The target is a YCII-related domain-containing protein from Bacteroidota.

Target sequence: MFIIELTYKVSLTEVDPFMAEHMAFLEKNYALGNFLASGRKVPRDGGLIFCQADSKAHIEALMQEDPFVYQDLADVRVIEFVASRAEAGLQGLLASS

Starting antibody Fv, with VH and VL each numbered sequentially: VH: EVQLVESGGGLVQPGGSLRLSCAASEFTVSDNAMSWVRQAPGKGLEWVSVIFVSGSTHYADSVKGRFTISRDSSKNTLYLQMNSLRAEDTAVYYCARKGVGSGFDYWGQGTLVTVSS VL: DIQMTQPPSPLFASVGDRVTITCRASQSIRKNLAWYQQKPGKAPKLLIYKASNLQSGVPSRFSGSGSETEFTLTISSLQPDDFATYYCQQLGNKTPTFGQGTKVEIK

Here is the predicted structure of the unmutated complex.
């Protein structure tokens, strides 16, 4: 399991022109089963994406398709974690024993 | 060391087809954006196609509808299927990897495609 | 497509010269520009990425600058190994187009 943190390094005014392409990037990756949930941070200085992938390196390369990343609008941090506990409806996210 | 080796070039008549292969070593093709770039004799570089990590593909207008980029993870190989070939498709075809820094950091040696009657 | 324009070839220079090659984009690409060196019969070699970052293993006499639509590759002191063709490439969208190239020839 991975969490992708995006942190804006430009104003929201500079981000807005790329929002439609960013949303399309998210939709594609939801359809592929890569992304599980995403949303803006509070306060709104970026966003988080919960995802599944084979490795951290794969996620870092995938994020180069996001205009927020390849246009240098946001810094990306990828956090890997082992999902060991989950709510009943999310048991499919747990690491296999 | 990272290596990219193209093959499958040759002489073909107009309207014909070829499939180019690019075998990669020391990195995984499906974990990188991969491109084909061509260079006609005595001319400059022309970007042809890209396949991104997600599997999304894009093509230059000059080849759209005729060329198909693909990959096979089990063989760690990139492909370019070229159909309805024309004389202006005559070029050396390179495969290249898009690095994390966004430039194409590794290139193959190229394979020559000649389209002539 | 974003069109990339380089000055007409050839550009004549002598060993030791400061050489400047320009590249213009048809629309803003922010800093999403790469520079390549190519010698006859060889594949291109990446020199600069993201307009100003030097690729690993590239000599420090190479540098890049610019943003938006105008970019410059500079060779601070031309060496014999630097006689080659130089290409810019935009990576500001998903169709990464090249300039036509600028050949640096011995004066």
């Amino acid at each position: 399991m991975f969490i992708i943190e995006l942190t804006y390094k430009v104003s929201l005014t500079e981000v807005d022109p790329f929002m439609a392409e960013h949303m399309a990037f998210l939709e594609k990756n939801y359809a592929l089963g890569n992304f599980l949930a995403s949303g803006r941070k509070v306060p709104r200085d970026g966003g988080l994406i919960f995802c599944q992938a084979d490795s951290k390196a794969h996620i870092e390369a995938l994020m180069q398709e996001d205009p927020f990343v390849y246009q240098d609008l946001a810094d990306v941090r990828v956090i890997e974690f082992v999902a060991s506990r989950a709510e009943a409806g999310l048991q499919g996210l747990l690491a296999s024993s | 060391e990272v290596q990219l080796v193209e093959s499958g070039g040759g002489l073909v008549q107009p309207g014909g087809s070829l499939r180019l292969s690019c075998a990669a070593s020391e990195f995984t093709v499906s974990d990188n954006a991969m491109s084909w770039v061509r260079q006609a004799p005595g001319k400059g570089l022309e970007w042809v196609s890209v396949i991104f990590v997600s599997g999304s593909t894009h093509y230059a207008d000059s080849v759209k509808g005729r060329f198909t980029i693909s990959r096979d993870s089990s063989k760690n190989t990139l492909y370019l299927q070229m159909n309805s070939l024309r004389a202006e498709d005559t070029a050396v075809y390179y495969c290249a990897r898009k690095g994390v820094g966004s430039g194409f950091d590794y290139w193959g040696q190229g394979t020559l495609v000649t389209v002539s009657s | 497509d974003i069109q990339m324009t380089q000055p007409p070839s050839p550009l004549f220079a002598s060993v030791g010269d400061r050489v400047t090659i320009t590249c213009r984009a048809s629309q803003s690409i922010r800093k999403n520009l790469a520079w390549y060196q190519q010698k006859p019969g060889k594949a291109p070699k990446l020199l600069i990425y993201k307009a100003s970052n030097l690729q690993s293993g590239v000599p420090s006499r190479f540098s890049g600058s610019g943003s938006e639509t105008e970019f410059t590759l500079t060779i601070s002191s031309l060496q014999p190994d630097d006689f080659a063709t130089y290409y810019c490439q935009q990576l500001g969208n998903k169709t990464p187009t090249f300039g036509q190239g600028t050949k640096v020839e011995i004066k």

All structures and binding effects here are computational predictions, with no experimental measurement behind them.

## Candidate 1

Q: Does VH S54G/VL K50D do anything to predicted binding, compared with the starting design as the reference?

A: Yes, it weakens it greatly, and the candidate is dropped. In the reference, VH S54 in CDR-H2 hydrogen-bonds to target E65, while VL K50 in CDR-L2 bonds to the target Y70 backbone and forms a salt bridge with target D72. The variant has no reliable pose. Glycine removes a hydroxyl and aspartate puts like charge near D72, so either edit could be responsible.

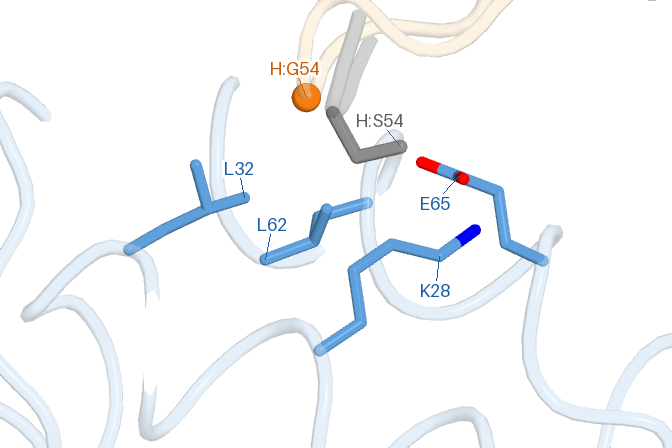
VH S54G is laid onto the earlier pose near target K28 and E65, with the old side chain gray, the new one orange and target residues blue. Each close-up shows one of several predicted models, with close polar atoms joined by dashes; the text follows the consensus of the predictions, so the two can differ.

## Candidate 2

Q: Should the VH A33V variant bind the target worse than the reference?

A: No, it is predicted to bind better, and it becomes the reference. VH A33 in CDR-H1 has no lasting contact, whereas valine rests against target Q64, suggesting that its extra methyl groups fill spare room. VH S56 also gains a hydrogen bond to target E65. The improvement comes despite lost hydrogen bonds from the VH S54 backbone, VL N32 and VL K50.

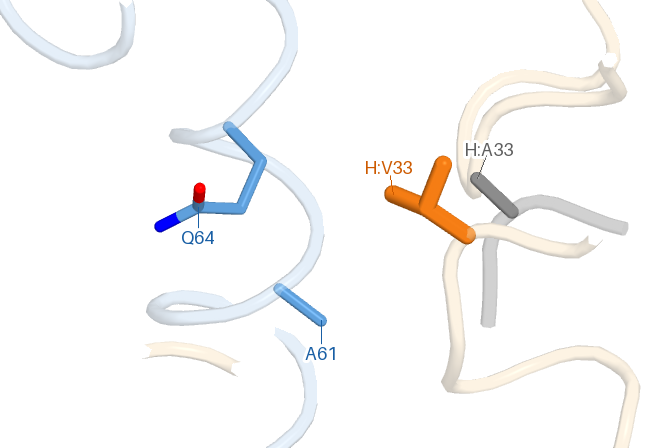
VH A33V is shown with target A61 and Q64.

## Candidate 3

Q: Does VH S30G/S56E strengthen or weaken the modelled complex?

A: It weakens it, so the reference stays. VH position 30 only grazes target H58 either way. VH S56 in CDR-H2 hydrogen-bonds to both target K28 and E65; glutamate forms a salt bridge with K28 but brings its charge close to E65. Neighboring VH V53 and S54 gain hydrogen bonds, while VH V33 loses target Q64 and VL K94 loses its salt bridge to target E21. Repulsion from E65 is a plausible cost, though the glycine may contribute.

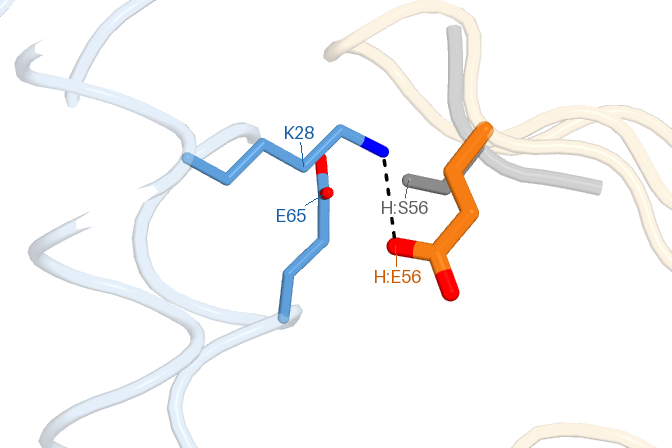
VH S56E is shown with target K28 and E65.

## Candidate 4

Q: Does VL G92K make the binder stick better to the target?

A: No, predicted binding gets worse, and the edit is set aside. VL G92 in CDR-L3 hydrogen-bonds to target Q71 through its backbone. Lysine keeps that bond and adds side-chain contact with Q71, while VH V53 loses touch with target H58. These small shifts do not clearly explain the decline.

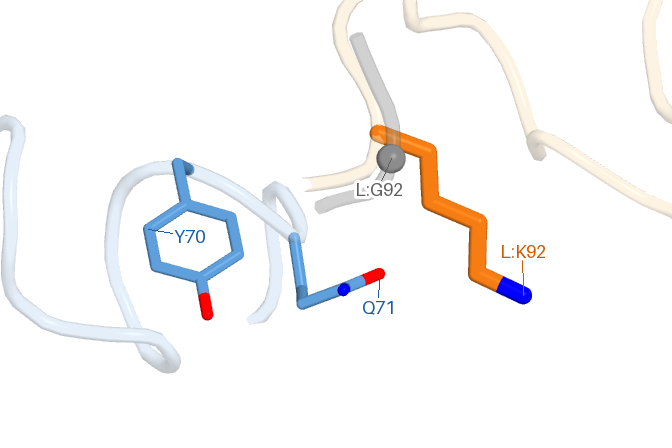
VL G92K is shown with target Y70 and Q71.

## Candidate 5

Q: Would VH S54P/V100I be preferred over the reference for engaging the target?

A: No, the reference is expected to bind far better and is kept. VH S54 hydrogen-bonds to target E65, and VH V100 in CDR-H3 just brushes target Q64. With both replaced, no convincing pose emerges. Proline cannot donate a hydrogen bond and restricts the loop backbone, which makes it a suspect, but the larger isoleucine is not tested separately.

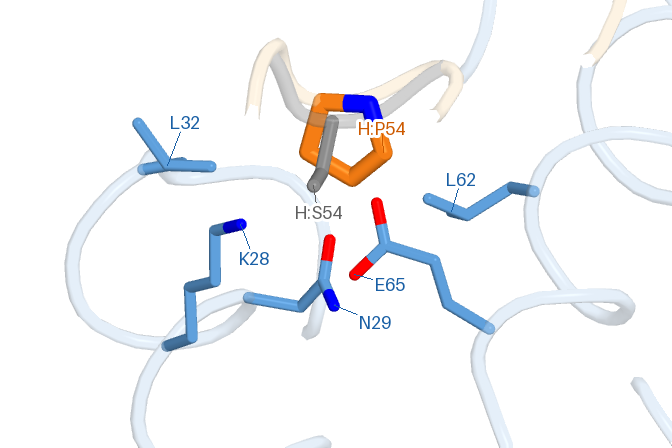
VH S54P is shown among target residues including K28, L62 and E65.

## Candidate 6

Q: Does VH S56Y change predicted binding at all?

A: Yes, it weakens it sharply, and the reference stands. The serine bridges target K28 and E65 with hydrogen bonds, while the tyrosine variant cannot be placed with confidence. Tyrosine also has a hydroxyl, but carries it at the end of a bulky ring, probably too far out for this polar spot.

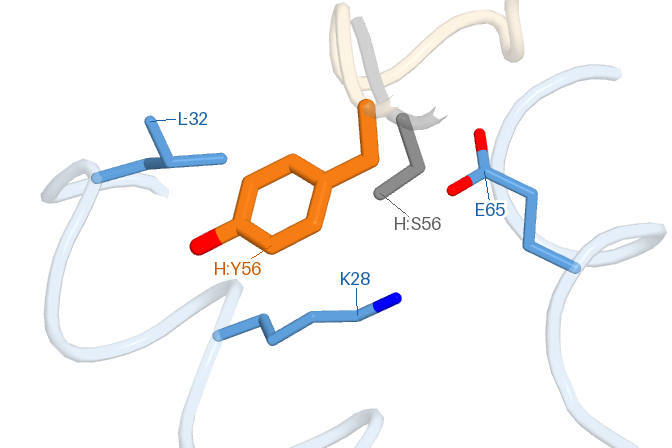
VH S56Y is shown with target K28, L32 and E65.

## Candidate 7

Q: Should VH D31F/S54W bind worse than the reference?

A: Yes, far worse by prediction, so neither edit is kept. VH D31 in CDR-H1 hydrogen-bonds to target H58, as VH S54 does to target E65. Both small polar groups give way to large aromatics, and the pose becomes uncertain. Crowding or lost hydrogen bonds at either site could account for this.

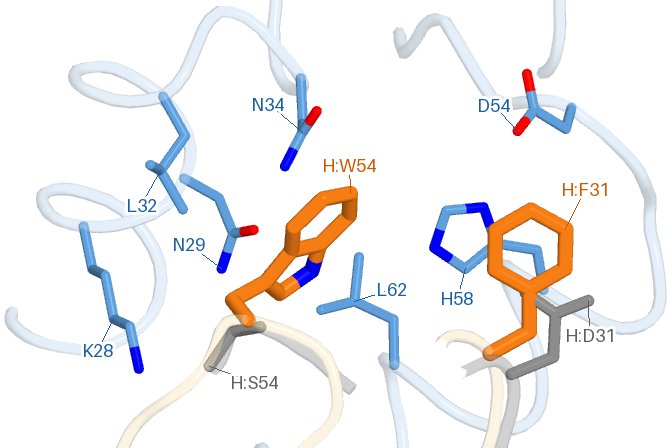
VH S54W and D31F are shown among target residues including K28, D54 and H58.

## Candidate 8

Q: Does VL R30M/K94R strengthen or weaken the complex?

A: It weakens the modelled complex severely and is discarded. VL R30 in CDR-L1 forms a salt bridge with target E14, bonds to the target Q71 backbone and lies against target L73. VL K94 in CDR-L3 pairs with target E21 and rests on target E65 and Y70. The variant yields no dependable pose. Methionine removes a charge, and arginine keeps one but changes its shape; their effects cannot be separated.

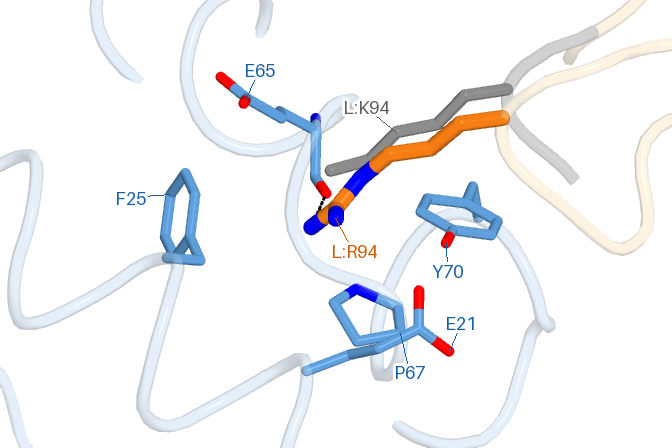
VL K94R is shown among target residues including E21, E65 and Y70.

## Candidate 9

Q: Does VH K98H/VL R30N help the binder hold the target?

A: No, it is predicted to bind worse, leaving the reference in place. VH position 98 in CDR-H3 hardly reaches target Q64 before or after. VL N30 keeps the hydrogen bond to the target Q71 backbone but gives up the target E14 salt bridge and L73 contact. VL N32 gains a bond to the target Y70 backbone. Losing arginine's reach and charge may be the cost, although the histidine could matter too.

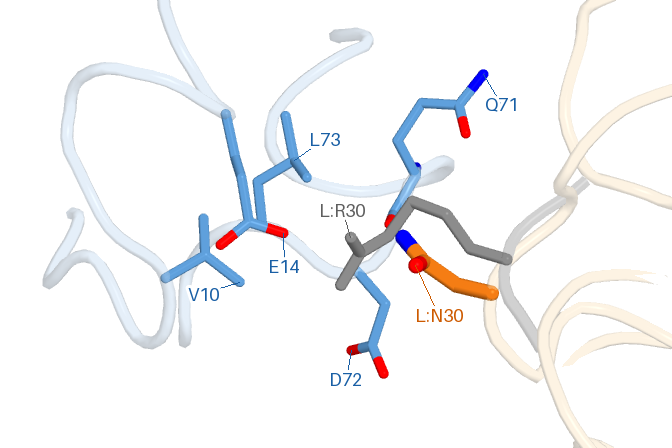
VL R30N is shown among target residues including E14, Q71 and L73.

## Candidate 10

Q: Would VH D31R/S56N be preferred over the reference?

A: Yes, it is predicted to bind better, and both edits join VH A33V in the new reference. VH R31 trades aspartate's hydrogen bond to target H58 for packing against target H58 and D54, plus a salt bridge with D54. VH N56 keeps serine's hydrogen bonds to target K28 and E65 and now nestles against both. Its neutral amide can both donate and accept, which seems suited to these opposite charges.

Elsewhere, VH S54 settles against target K28 and VH V100 against target E60, while VH V53 loses target H58. Either edit, or both, may supply the gain.

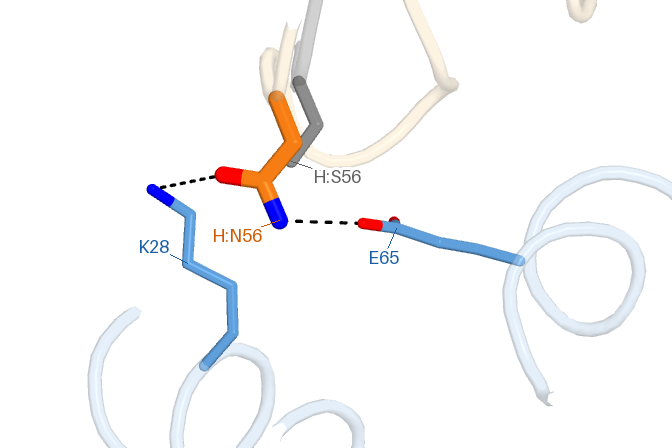
VH S56N is shown with target K28 and E65.

## Candidate 11

Q: Does VL G92F do anything to binding?

A: Not really; the prediction is neutral, and glycine stays. Phenylalanine preserves the backbone hydrogen bond to target Q71 and leans on that residue, but VL R30 loses its contacts with target E14 and L73. Gain and loss may cancel. Since a ring is tolerated, size alone is unlikely to explain the earlier lysine result.

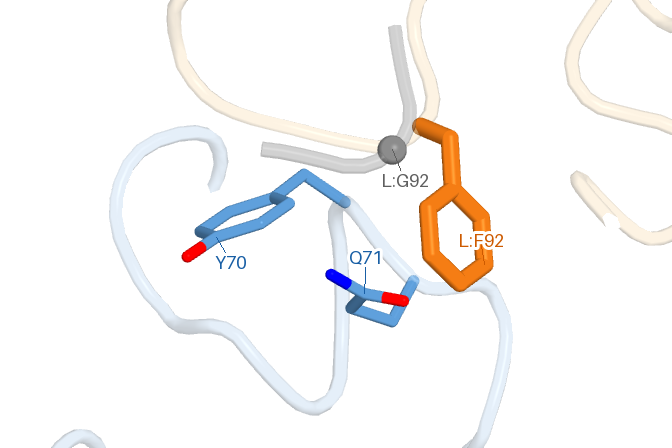
VL G92F is shown with target Y70 and Q71.

## Candidate 12

Q: Is VH V53W/S54D expected to bind worse than the reference?

A: Yes, much worse, and it is dropped. VH V53 in CDR-H2 fits against target A61 and L62, while VH S54 touches target K28 and hydrogen-bonds to target E65. No trustworthy pose remains after the edits. Tryptophan may overfill the small hydrophobic patch, and aspartate may repel E65.

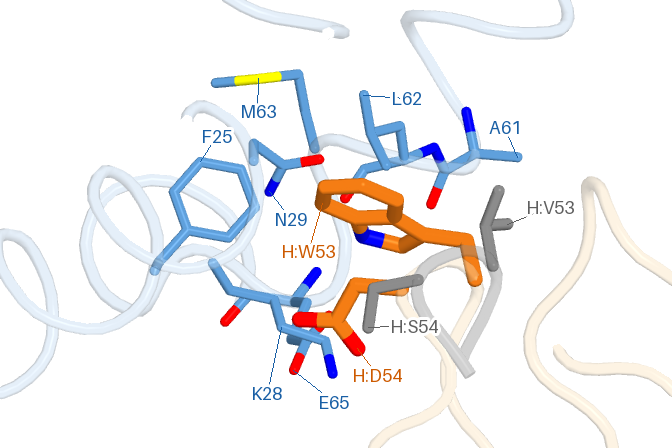
VH V53W and S54D are laid onto the earlier pose among target residues including A61, L62 and E65.

## Candidate 13

Q: Does VL R30Y/K94Y strengthen or weaken the modelled complex?

A: It weakens it greatly, so the reference is unchanged. VL R30 forms a salt bridge with target E14, and VL K94 now does so with target E21 and E65. Tyrosines can make none of these charge pairs, and the variant finds no settled pose. This suggests that the acidic surface favors flexible, positive side chains, without showing which position matters more.

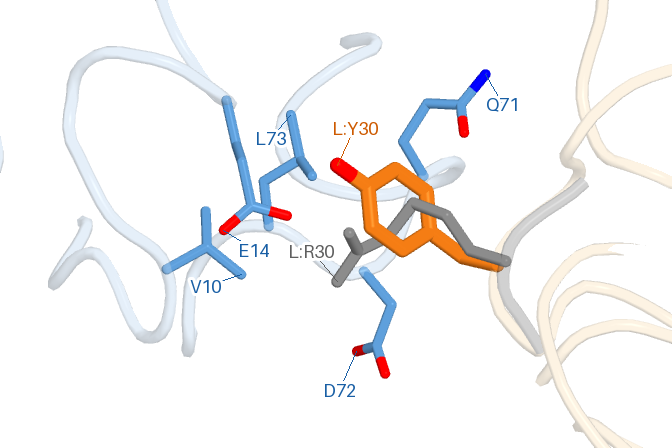
VL R30Y is laid onto the earlier pose among target residues including E14, Q71 and L73.

## Candidate 14

Q: Does VH F52M make the binder stick better?

A: No, computed binding is worse, and phenylalanine stays. Both side chains at this CDR-H2 position lie against target E65, so the contacts alone do not explain the difference. A flat, rigid ring may offer a better surface or support the loop better than flexible methionine.

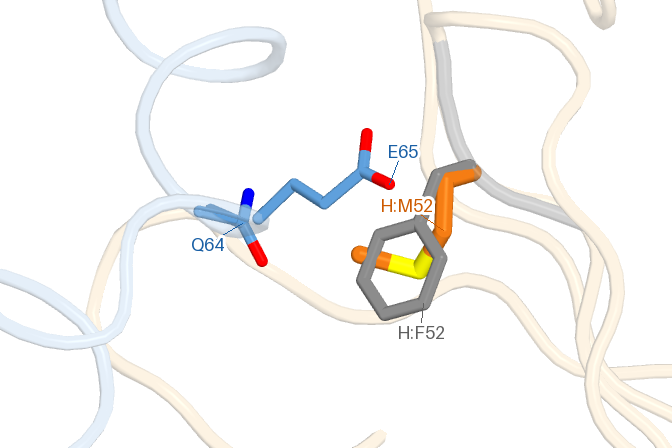
VH F52M is shown with target Q64 and E65.

## Candidate 15

Q: Would VH R31K be preferred over the reference?

A: No; neither is predicted to bind better, and arginine is retained. Lysine keeps the salt bridge to target D54 and the contact with target H58, losing only the packing against D54. A long, positive side chain appears sufficient here.

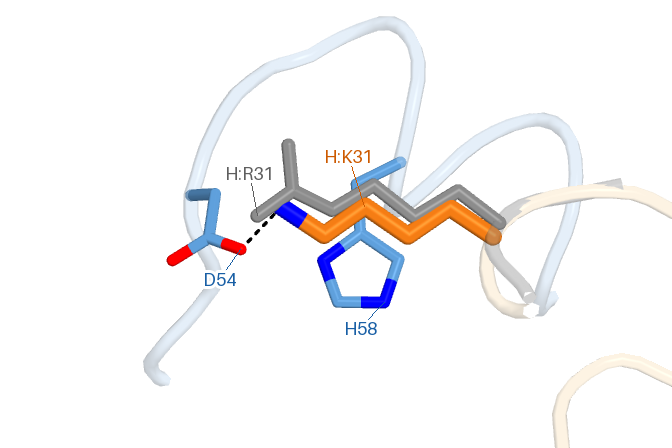
VH R31K is shown with target D54 and H58.

## Candidate 16

Q: Does VL N32T/N93R do anything to predicted binding?

A: Yes, it strengthens it, and this candidate becomes the reference. VL T32 in CDR-L1 rests against target Q71, as asparagine does. VL position 93 in CDR-L3 only skims target Y70 and Q71 with either side chain. Meanwhile, VL R30 and G92 lose their hydrogen bonds to Q71, and VL K50 loses its salt bridge to target D72. The contacts do not explain the gain. Added positive charge near an acidic surface might help, but neither edit is isolated.

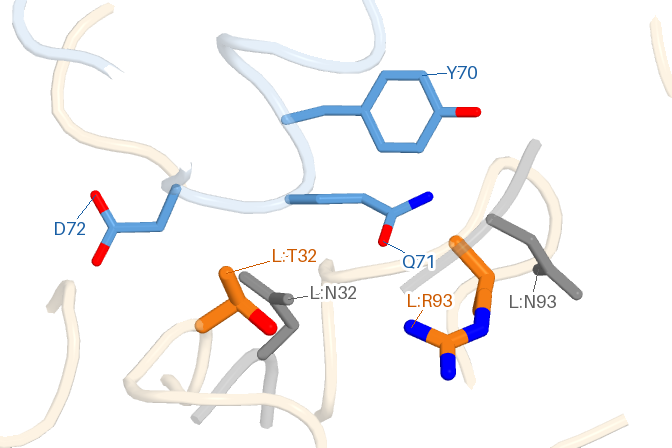
VL N32T and N93R are shown with target Y70, Q71 and D72.

## The resulting design

The best design carries VH D31R/A33V/S56N and VL N32T/N93R. It has a confidently modelled interface and is predicted to bind far better than the start.

Final sequence: VH: EVQLVESGGGLVQPGGSLRLSCAASEFTVSRNVMSWVRQAPGKGLEWVSVIFVSGNTHYADSVKGRFTISRDSSKNTLYLQMNSLRAEDTAVYYCARKGVGSGFDYWGQGTLVTVSS VL: DIQMTQPPSPLFASVGDRVTITCRASQSIRKTLAWYQQKPGKAPKLLIYKASNLQSGVPSRFSGSGSETEFTLTISSLQPDDFATYYCQQLGRKTPTFGQGTKVEIK

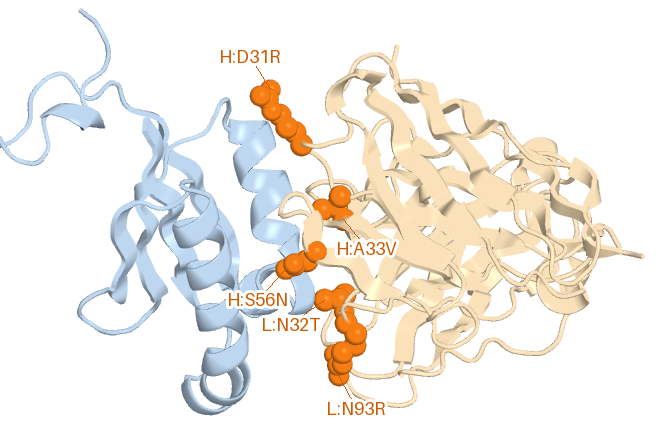
The whole final complex is shown with the target pale blue, the binder pale orange and the side chains that differ from the start as orange spheres.

## What this target wants

On VH, the predictions favor modest hydrophobic side chains against the target's helical surface: V33 on target Q64, V53 on target A61 and L62, and V100 on target E60, with its backbone bonding to Q64. Valine at VH 33 is the only improvement traced to a single edit. Around target K28 and E65, they favor compact, neutral hydrogen-bonding residues, VH S54 and N56, alongside the ring of VH F52.

They also favor long, positive side chains facing the target's acids: arginine or lysine at VH 31 for target D54, VL R30 for target E14, and VL K94 for target E21. VL T32, on target Q71, and VL R93 are supported only as a pair.

The clearest edits to avoid are VH S56Y, VH F52M and VL G92K, each predicted to weaken binding on its own. Candidates that put acids near target E65 or replace VH S54, VL R30 or VL K94 also fare worse, though always with a second edit present. Extra contact alone does not ensure a predicted gain, as both edits at VL 92 show.